Side-chain substitutions in a nanobody directed at a bacterial DUF1330 protein

The target is a bacterial DUF1330 domain-containing protein with the sequence: MSAYCVFDLLNVTDPEKMEQYRAGVFDNVARHGGKYLTVGGNPAVAEGHWQPNFLVVIEFPSLQQAHDWYDSDDYADLKALSLSGSESNAVFVEGF

The starting binder is a nanobody (VHH) with the sequence: QLQLVESGGGLVQAGGSLRLSCTASGSVLYMGWFRQGPGKEREFVAYIFVGLGSAYYADSVKGRFTISRDNAKNTLYLQMNSLKSEDTAVYYCAAQGPADPSKYVWGKGTRVTVSS

The predicted pose of the binder on its target:
Amino acid sequence: MSAYCVFDLLNVTDPEKMEQYRAGVFDNVARHGGKYLTVGGNPAVAEGHWQPNFLVVIEFPSLQQAHDWYDSDDYADLKALSLSGSESNAVFVEGF
Amino acid sequence: QLQLVESGGGLVQAGGSLRLSCTASGSVLYMGWFRQGPGKEREFVAYIFVGLGSAYYADSVKGRFTISRDNAKNTLYLQMNSLKSEDTAVYYCAAQGPADPSKYVWGKGTRVTVSS
């Protein structure tokens, strides 16, 4: 069953760290079997109070592989850049 | 495919101003400016996340440079004020498009020379 990592980017607090993150993250995700489905996405709010402006969706072959990537040593330095250089919400969801 | 065309570079005296332009041929997710000075590595200058609309700057240019975007013309601008000799570089426009967001697309660059 596929899994989806959904990131809601709220703000960039350290743009130099975020540039370093962007320079490496796409290849990193690909090495771990992930596929970007959208970056930014131009969200259109259909209902509710959530007002996202920039959504990232990454598909992995399984929820386990998504967690393995996120917790991997290979991603750790990039994860640190993202967590210290931006504000975001993230959720991993299982698909069919 | 996504192409970027920069313009606006030139020779300017210290303390002067220049405005750089970069037009993208297609949809972009991110646009920014980088520069490479003589004997230096390419460094980040400023960028915009198109969806967020917020501008972000390197510390070395904050307060002197202003980045902006004309969405209708698909054009990114860099207004450079109070130029210093240290700003001498080839300035590159960079973008990520939706067709292949794993790669930056780079313009050919536009030269800025600041004489002291």

The site on the target combines helical residues, many of them charged (Pro15, Glu16, Met18, Glu19, Arg22, Phe26, Asp27), with mostly hydrophobic strand residues (Leu9, Leu10, Asn11, Val12, Tyr36, Val39, Phe54) and the loop residue Asn53. Numbering is sequential along each chain and follows no antibody scheme. All structures and effects on binding are computed with a model rather than measured. Each design is built on and compared with the best sequence so far, called the parent.

The first design changes binder Tyr56 to Met and Pro101 to Gln. The starting nanobody cannot be placed reliably on the target, so the contacts of the old residues are unknown. In essence, the pair pushes predicted binding downward. The variant's placement is also uncertain, leaving the loss unexplained.

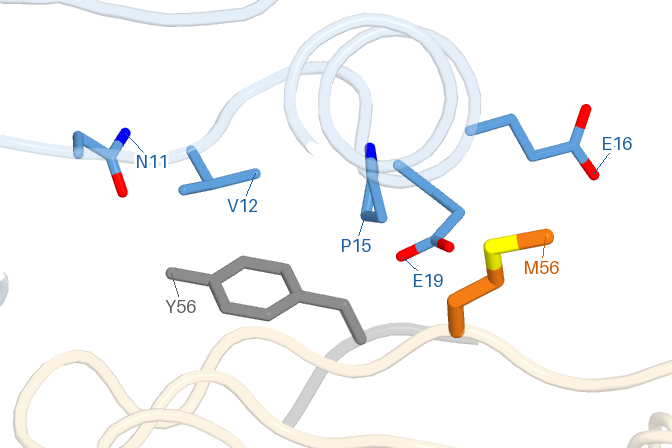
Tyr56 to Met, with the old side chain in gray, the new one in orange and target residues, including Val12, Pro15 and Glu19, in blue. Here and below, any dashes link polar atoms that lie close in one sampled model; the text follows the consensus of the predictions, so the two can differ.

Again from the starting sequence, Phe49 goes to Trp and Gln96 to Leu. Once these substitutions are made, the binder is expected to grip the target about as tightly as the parent does. Neither the larger ring nor the loss of an amide yields a trustworthy pose, and the parent is kept.

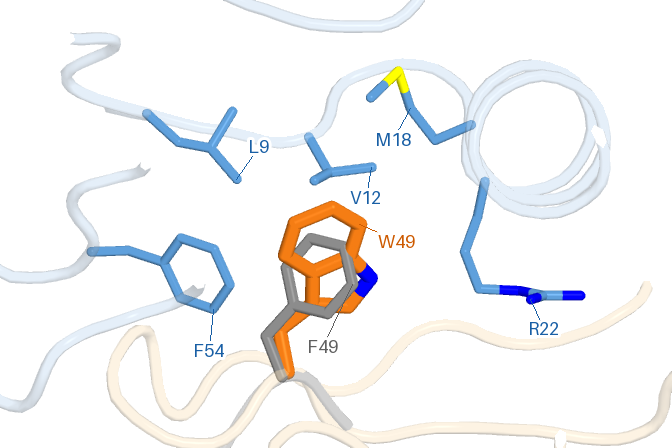
Phe49 to Trp, with target Leu9, Val12, Arg22 and Phe54.

The next design enlarges two binder residues whose partners are likewise unknown, Tyr47 to Trp and Ser102 to Tyr. In predicted binding, this variant underperforms the parent. Without a dependable structure, the decline cannot be traced to either ring.

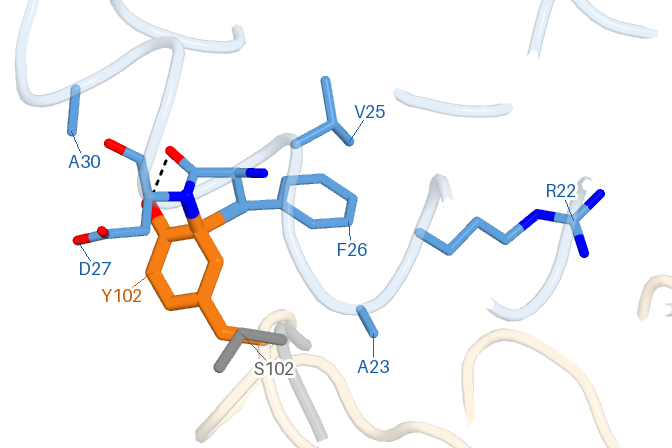
Ser102 to Tyr, with the old binder laid onto the new pose near target Arg22, Phe26 and Asp27.

Another design changes Phe49 to Leu in the binder's second hypervariable loop (CDR2) and Pro101 to Leu in its third (CDR3). Grafting these onto the parent improves its modelled grip on the target. A credible pose now emerges, with Leu49 against target Phe54 and Leu101 against target Phe26 and Tyr36. Leucine is nonpolar and more adaptable than a rigid ring, which plausibly suits these aromatic surfaces, although this comparison cannot divide the credit. The design becomes the parent.

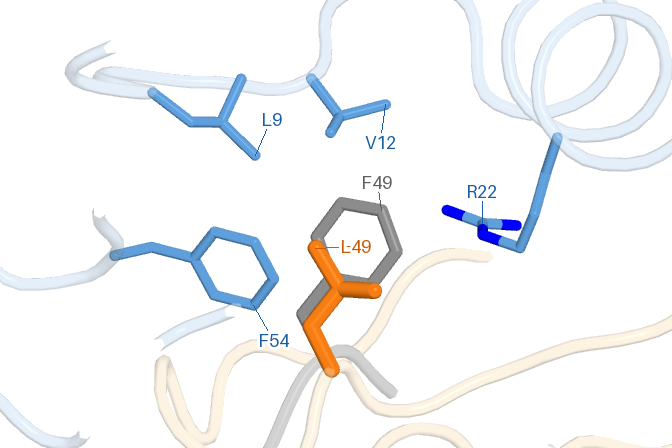
Phe49 to Leu, with target Leu9, Val12, Arg22 and Phe54.

In this parent, Leu49 and Leu52 both lie against target Phe54, and Leu52 also meets target Asn53. What happens to predicted binding with Leu49 to Phe and Leu52 to Ser is that it goes down. The pose becomes uncertain again, suggesting that at least one of these leucines helps seat the binder on Phe54.

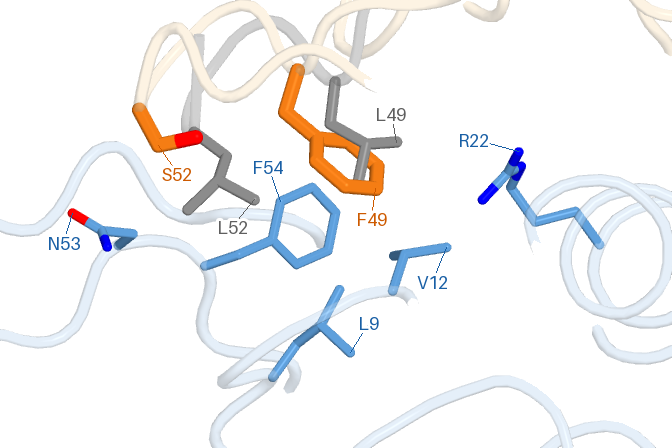
Leu49 to Phe and Leu52 to Ser, with target Leu9, Asn53 and Phe54.

Leu52 to Ser is then paired with Leu101 to Pro, which replaces the residue resting on target Phe26 and Tyr36. Overall, this pair moves predicted binding in neither direction, and the parent stays. Ser52 retains contact with target Asn53 and Pro101 with Phe26, but they no longer reach Phe54 and Tyr36. Since Ser52 and Pro101 are tolerated here, Leu49 is the likeliest source of the earlier gain, and its removal the likeliest cause of the preceding loss.

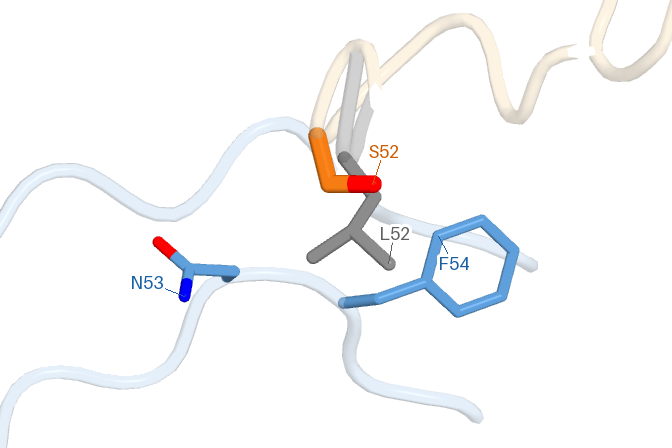
Leu52 to Ser, with target Asn53 and Phe54.

In the binder's CDR1, Leu29 only grazes target Val39, while Tyr30 hydrogen-bonds to target Glu19 and lies along Glu19 and Arg22. Once Leu29 to Ala and Tyr30 to Leu are made, the binder is predicted to hold the target far more loosely than the parent does. No reliable pose remains. Leucine cannot donate a hydrogen bond to a carboxylate as tyrosine does, which may account for the loss, though shortening residue 29 could also contribute.

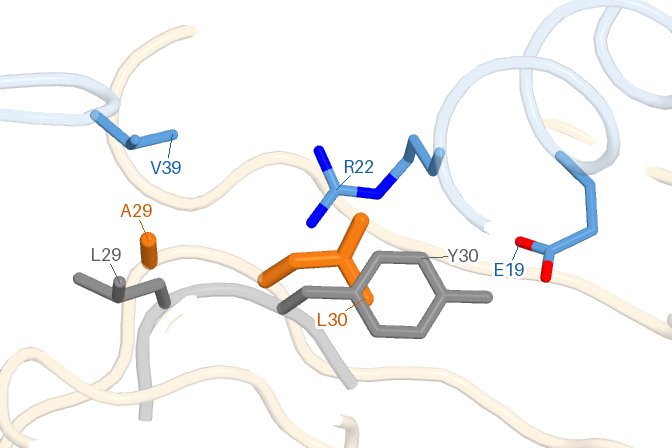
Leu29 to Ala and Tyr30 to Leu, with target Glu19, Arg22 and Val39.

The following design changes Leu29 to Phe, at that marginal contact with target Val39, and Tyr56 to Gln, where the ring rests on target Val12 and Pro15. The variant's computed binding far outperforms that of the parent. Phe29 packs against both Phe26 and Val39 of the target, apparently filling space that leucine leaves open, while Gln56 keeps the partners of the tyrosine. Elsewhere, binder Tyr47 gains hydrogen bonds to target Arg22 and the Pro15 backbone, and Leu52 reaches target Leu9. Binder Phe34 and Tyr104 give up their packing on Glu19 and Arg22, respectively. The gain may therefore reflect a reseating of the whole interface, and both substitutions pass into the new parent.

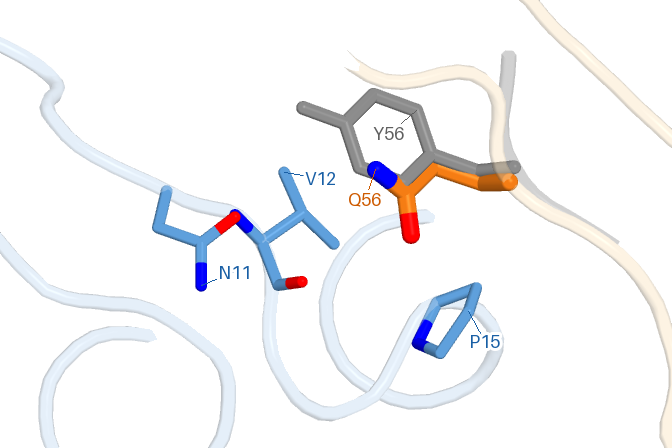
Tyr56 to Gln, with target Asn11, Val12 and Pro15.

Binder Leu52 now sits on target Leu9 and Phe54, and Gln56 on target Val12 and Pro15. Grafting Leu52 to Ile and Gln56 to Leu onto the parent greatly loosens its predicted grip. Both new residues keep the same partners, but binder Tyr30 and Tyr47 stop packing on Glu19, and Tyr47 loses its hydrogen bond to Arg22. That target arginine picks up contacts with binder Gln96 and Tyr104. The cost thus seems to be indirect, arising at the target's helix.

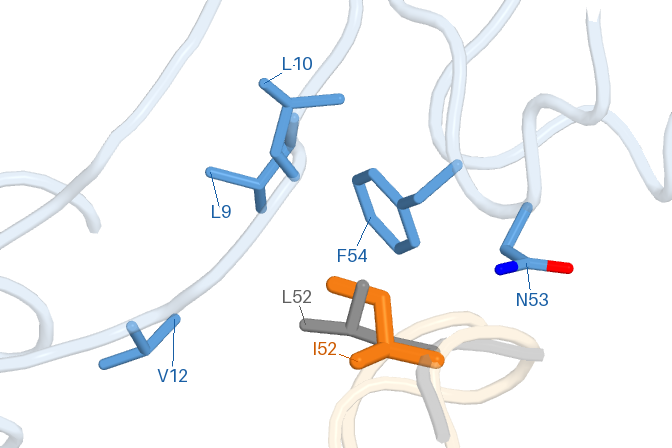
Leu52 to Ile, with target Leu9, Val12, Asn53 and Phe54.

In CDR3, Gln96 makes only glancing contact with target Arg22 and Phe26, whereas Leu101 covers Phe26 and Tyr36. With Gln96 to Ile and Leu101 to Ser, what happens to computed binding is that it falls steeply. The binder can no longer be positioned with confidence. A small polar serine is probably a poor partner for the aromatic pair, but the branched isoleucine may also disturb the loop.

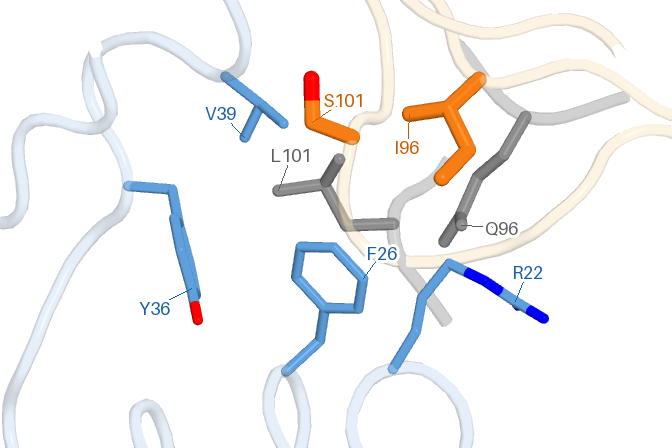
Gln96 to Ile and Leu101 to Ser, with target Arg22, Phe26, Tyr36 and Val39.

Tyr47 to Arg is next combined with Ser54 to Leu. Binder Tyr47 lies across target Pro15, Glu19 and Arg22, hydrogen-bonding to the Pro15 backbone and to Arg22, while Ser54 just brushes target Asn11. In effect, the pair pushes predicted binding sharply downward. Arg47 keeps the backbone bond and forms a salt bridge with Glu19, and Leu54 remains peripheral. However, the ring's packing and the bond to Arg22 disappear, binder Tyr30 lets go of Glu19, and Leu52 leaves target Leu9. A complementary charge apparently cannot replace the network around the tyrosines.

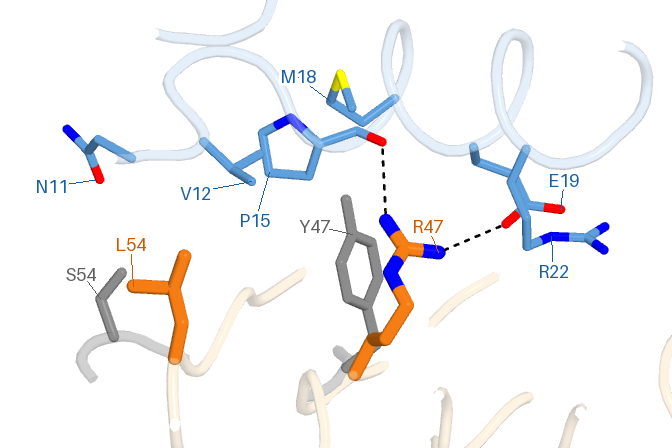
Tyr47 to Arg and Ser54 to Leu, with target Asn11, Pro15, Glu19 and Arg22.

Another design changes Ser54 to Asp, beside target Asn11, and Gln56 to Ile, over target Val12 and Pro15. With these in place, the binder is expected to grip much more loosely than the parent does. Asp54 finds no lasting partner, and Ile56 keeps the local contacts. Binder Tyr47, however, detaches from Pro15 and Tyr30 loses its packing on Glu19, while Gln96 and Tyr104 again engage target Arg22. A branched hydrophobic residue at 56 may unsettle Tyr47, although an effect of the new charge cannot be excluded.

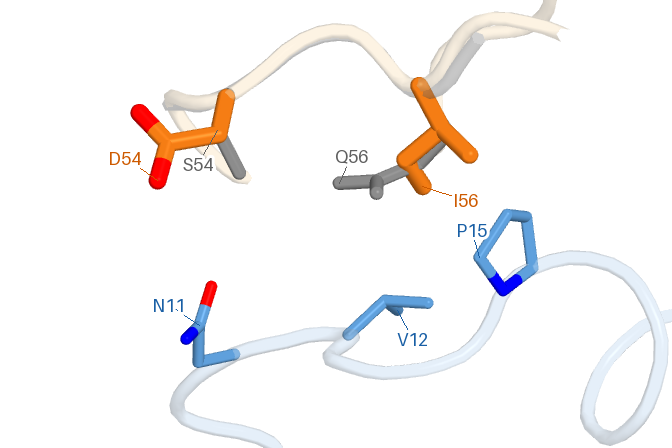
Ser54 to Asp and Gln56 to Ile, with target Asn11, Val12 and Pro15.

Tyr47 to Lys replaces the ring spanning target Pro15, Glu19 and Arg22, and comes with Leu101 to Ile, opposite target Phe26 and Tyr36. In modelled binding, this variant underperforms the parent by a wide margin. Ile101 keeps both aromatic partners, but Lys47 puts a positive charge close to Arg22, and binder Tyr30 loses its hold on Glu19. Repulsion and the missing ring are plausible causes.

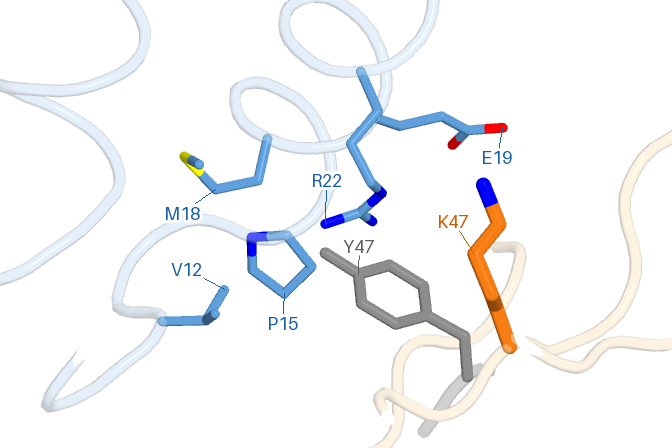
Tyr47 to Lys, with target Pro15, Glu19 and Arg22.

Gln56 to Leu, at the contact with target Val12 and Pro15, returns alongside Ser102 to Lys, where the serine scarcely reaches target Asp27. Introducing both into the parent weakens its predicted grip severely. Lys102 forms no stable contact despite the nearby acid. Leu56 keeps its neighbors, but binder Tyr47 parts from Arg22, which turns to Gln96 and Tyr104, and Tyr30 stops packing on Glu19. The recurrence of this pattern with different companion substitutions points to Leu or Ile at 56 as a likely cause.

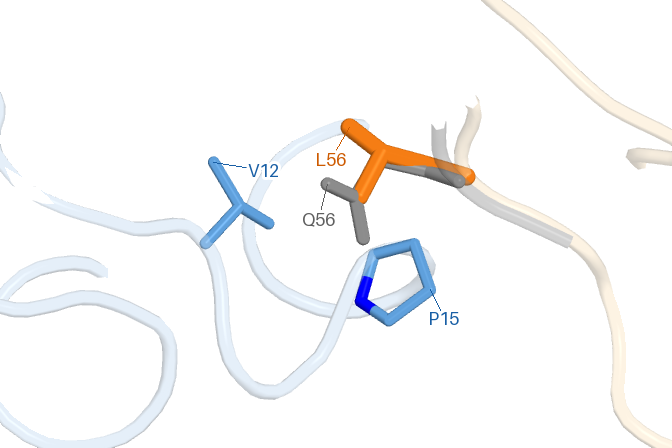
Gln56 to Leu, with target Val12 and Pro15.

Leu52 to Gly removes the side chain lying on target Leu9 and Phe54, while Gln56 to Tyr restores the starting residue over Val12 and Pro15. What happens to predicted binding is that it declines. Gly52 only skims target Asn53, and Tyr56 keeps the same partners. Binder Tyr47 loses its bond to the Pro15 backbone and Phe34 returns to target Glu19, partly undoing the shift that accompanied Gln56. Both this reversal and the lost hydrophobic packing may contribute.

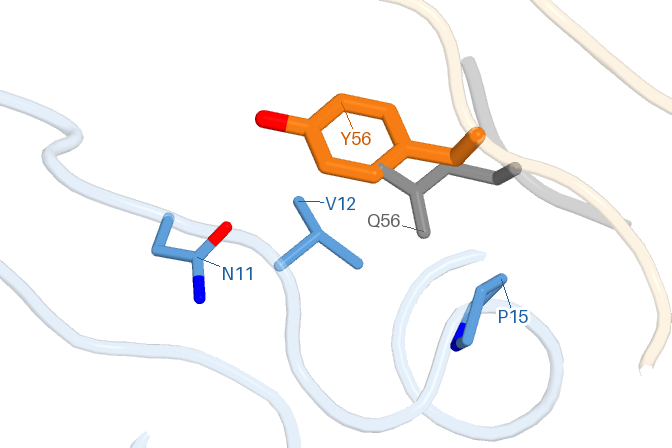
Gln56 to Tyr, with target Asn11, Val12 and Pro15.

Binder Phe29 and Leu101 share target Phe26, the former also touching Val39 and the latter Tyr36. Taken together, Phe29 to Trp and Leu101 to Ile push computed binding strongly downward. Trp29 keeps its partners and extends to target Arg22 and Phe54, while binder Leu52 loses Phe54. The larger ring may crowd that patch. Ile101 again retains its contacts, but it appears only in designs that fare poorly and may share the blame.

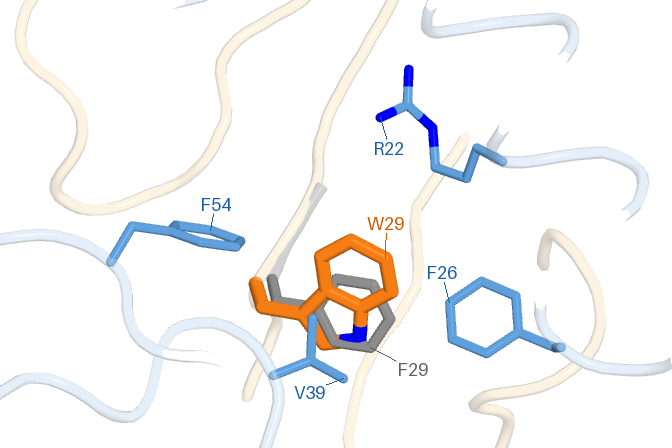
Phe29 to Trp, with target Arg22, Phe26, Val39 and Phe54.

Phe29 to Pro removes the ring on target Phe26 and Val39, and Tyr30 to Phe removes the hydroxyl from a residue that bonds to Glu19 and leans on Arg22. Once both are made, the binder is predicted to grip far more loosely than the parent does. Pro29 keeps only Val39, and Phe30 abandons Glu19 to lie on Arg22, Phe26, Val39 and Phe54, seemingly moving into the vacated space. Binder Tyr47 loses its Pro15 bond and its packing on Glu19, which Phe34 now touches. The new hydrophobic contacts appear not to repay the losses at the helix.

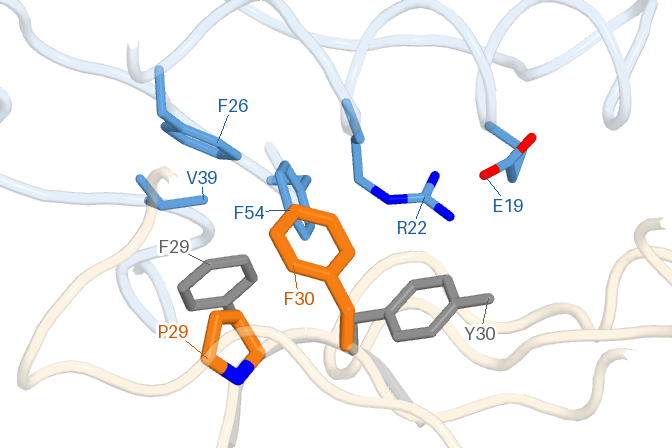
Phe29 to Pro and Tyr30 to Phe, with target Glu19, Arg22, Phe26, Val39 and Phe54.

The best design overall carries Leu29 to Phe, Phe49 to Leu, Tyr56 to Gln and Pro101 to Leu. It is predicted to bind far better than the start, with moderate confidence in the modelled interface. Its sequence is: QLQLVESGGGLVQAGGSLRLSCTASGSVFYMGWFRQGPGKEREFVAYILVGLGSAQYADSVKGRFTISRDNAKNTLYLQMNSLKSEDTAVYYCAAQGPADLSKYVWGKGTRVTVSS

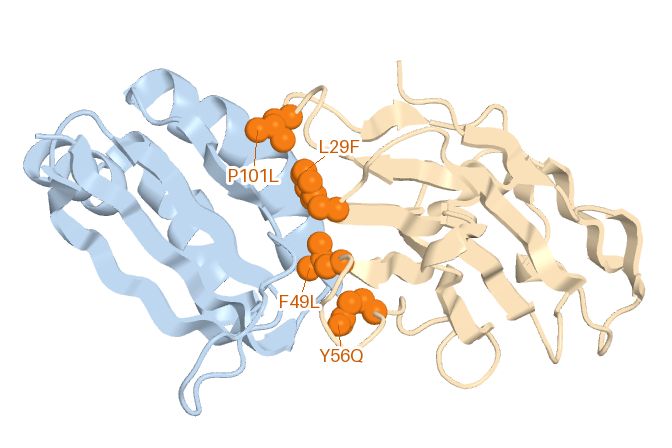
The whole final complex, with the target in pale blue, the binder in pale orange and the side chains that differ from the start as orange spheres.

Because the substitutions come in pairs, preferences at single positions remain inferences. On the target's hydrophobic surface, the predictions favor nonpolar side chains of matched size: Phe at binder position 29 for Phe26 and Val39, Leu at 49 for Phe54, Leu at 52 for Leu9 and Phe54, and Leu at 101 for Phe26 and Tyr36. The last two seem less strict, since Ser52 and Pro101 are tolerated together in an earlier parent. Along the target's helix, they favor rings that can also form hydrogen bonds, with binder Tyr30, Tyr47 and Tyr104 gathered around Glu19 and Arg22. Binder Phe44 adds packing on Pro15, Glu16 and Glu19, and Gln56 covers target Val12 and Pro15 while leaving Tyr47 engaged.

The predictions disfavor designs with a positive charge at binder position 47, Leu or Ile at 56, no hydroxyl at 30, or a residue at 29 much smaller or larger than Phe. An added salt bridge or a broader hydrophobic contact is not expected to help this binder when it comes at the expense of the tyrosine network or the leucine packing on target Phe54.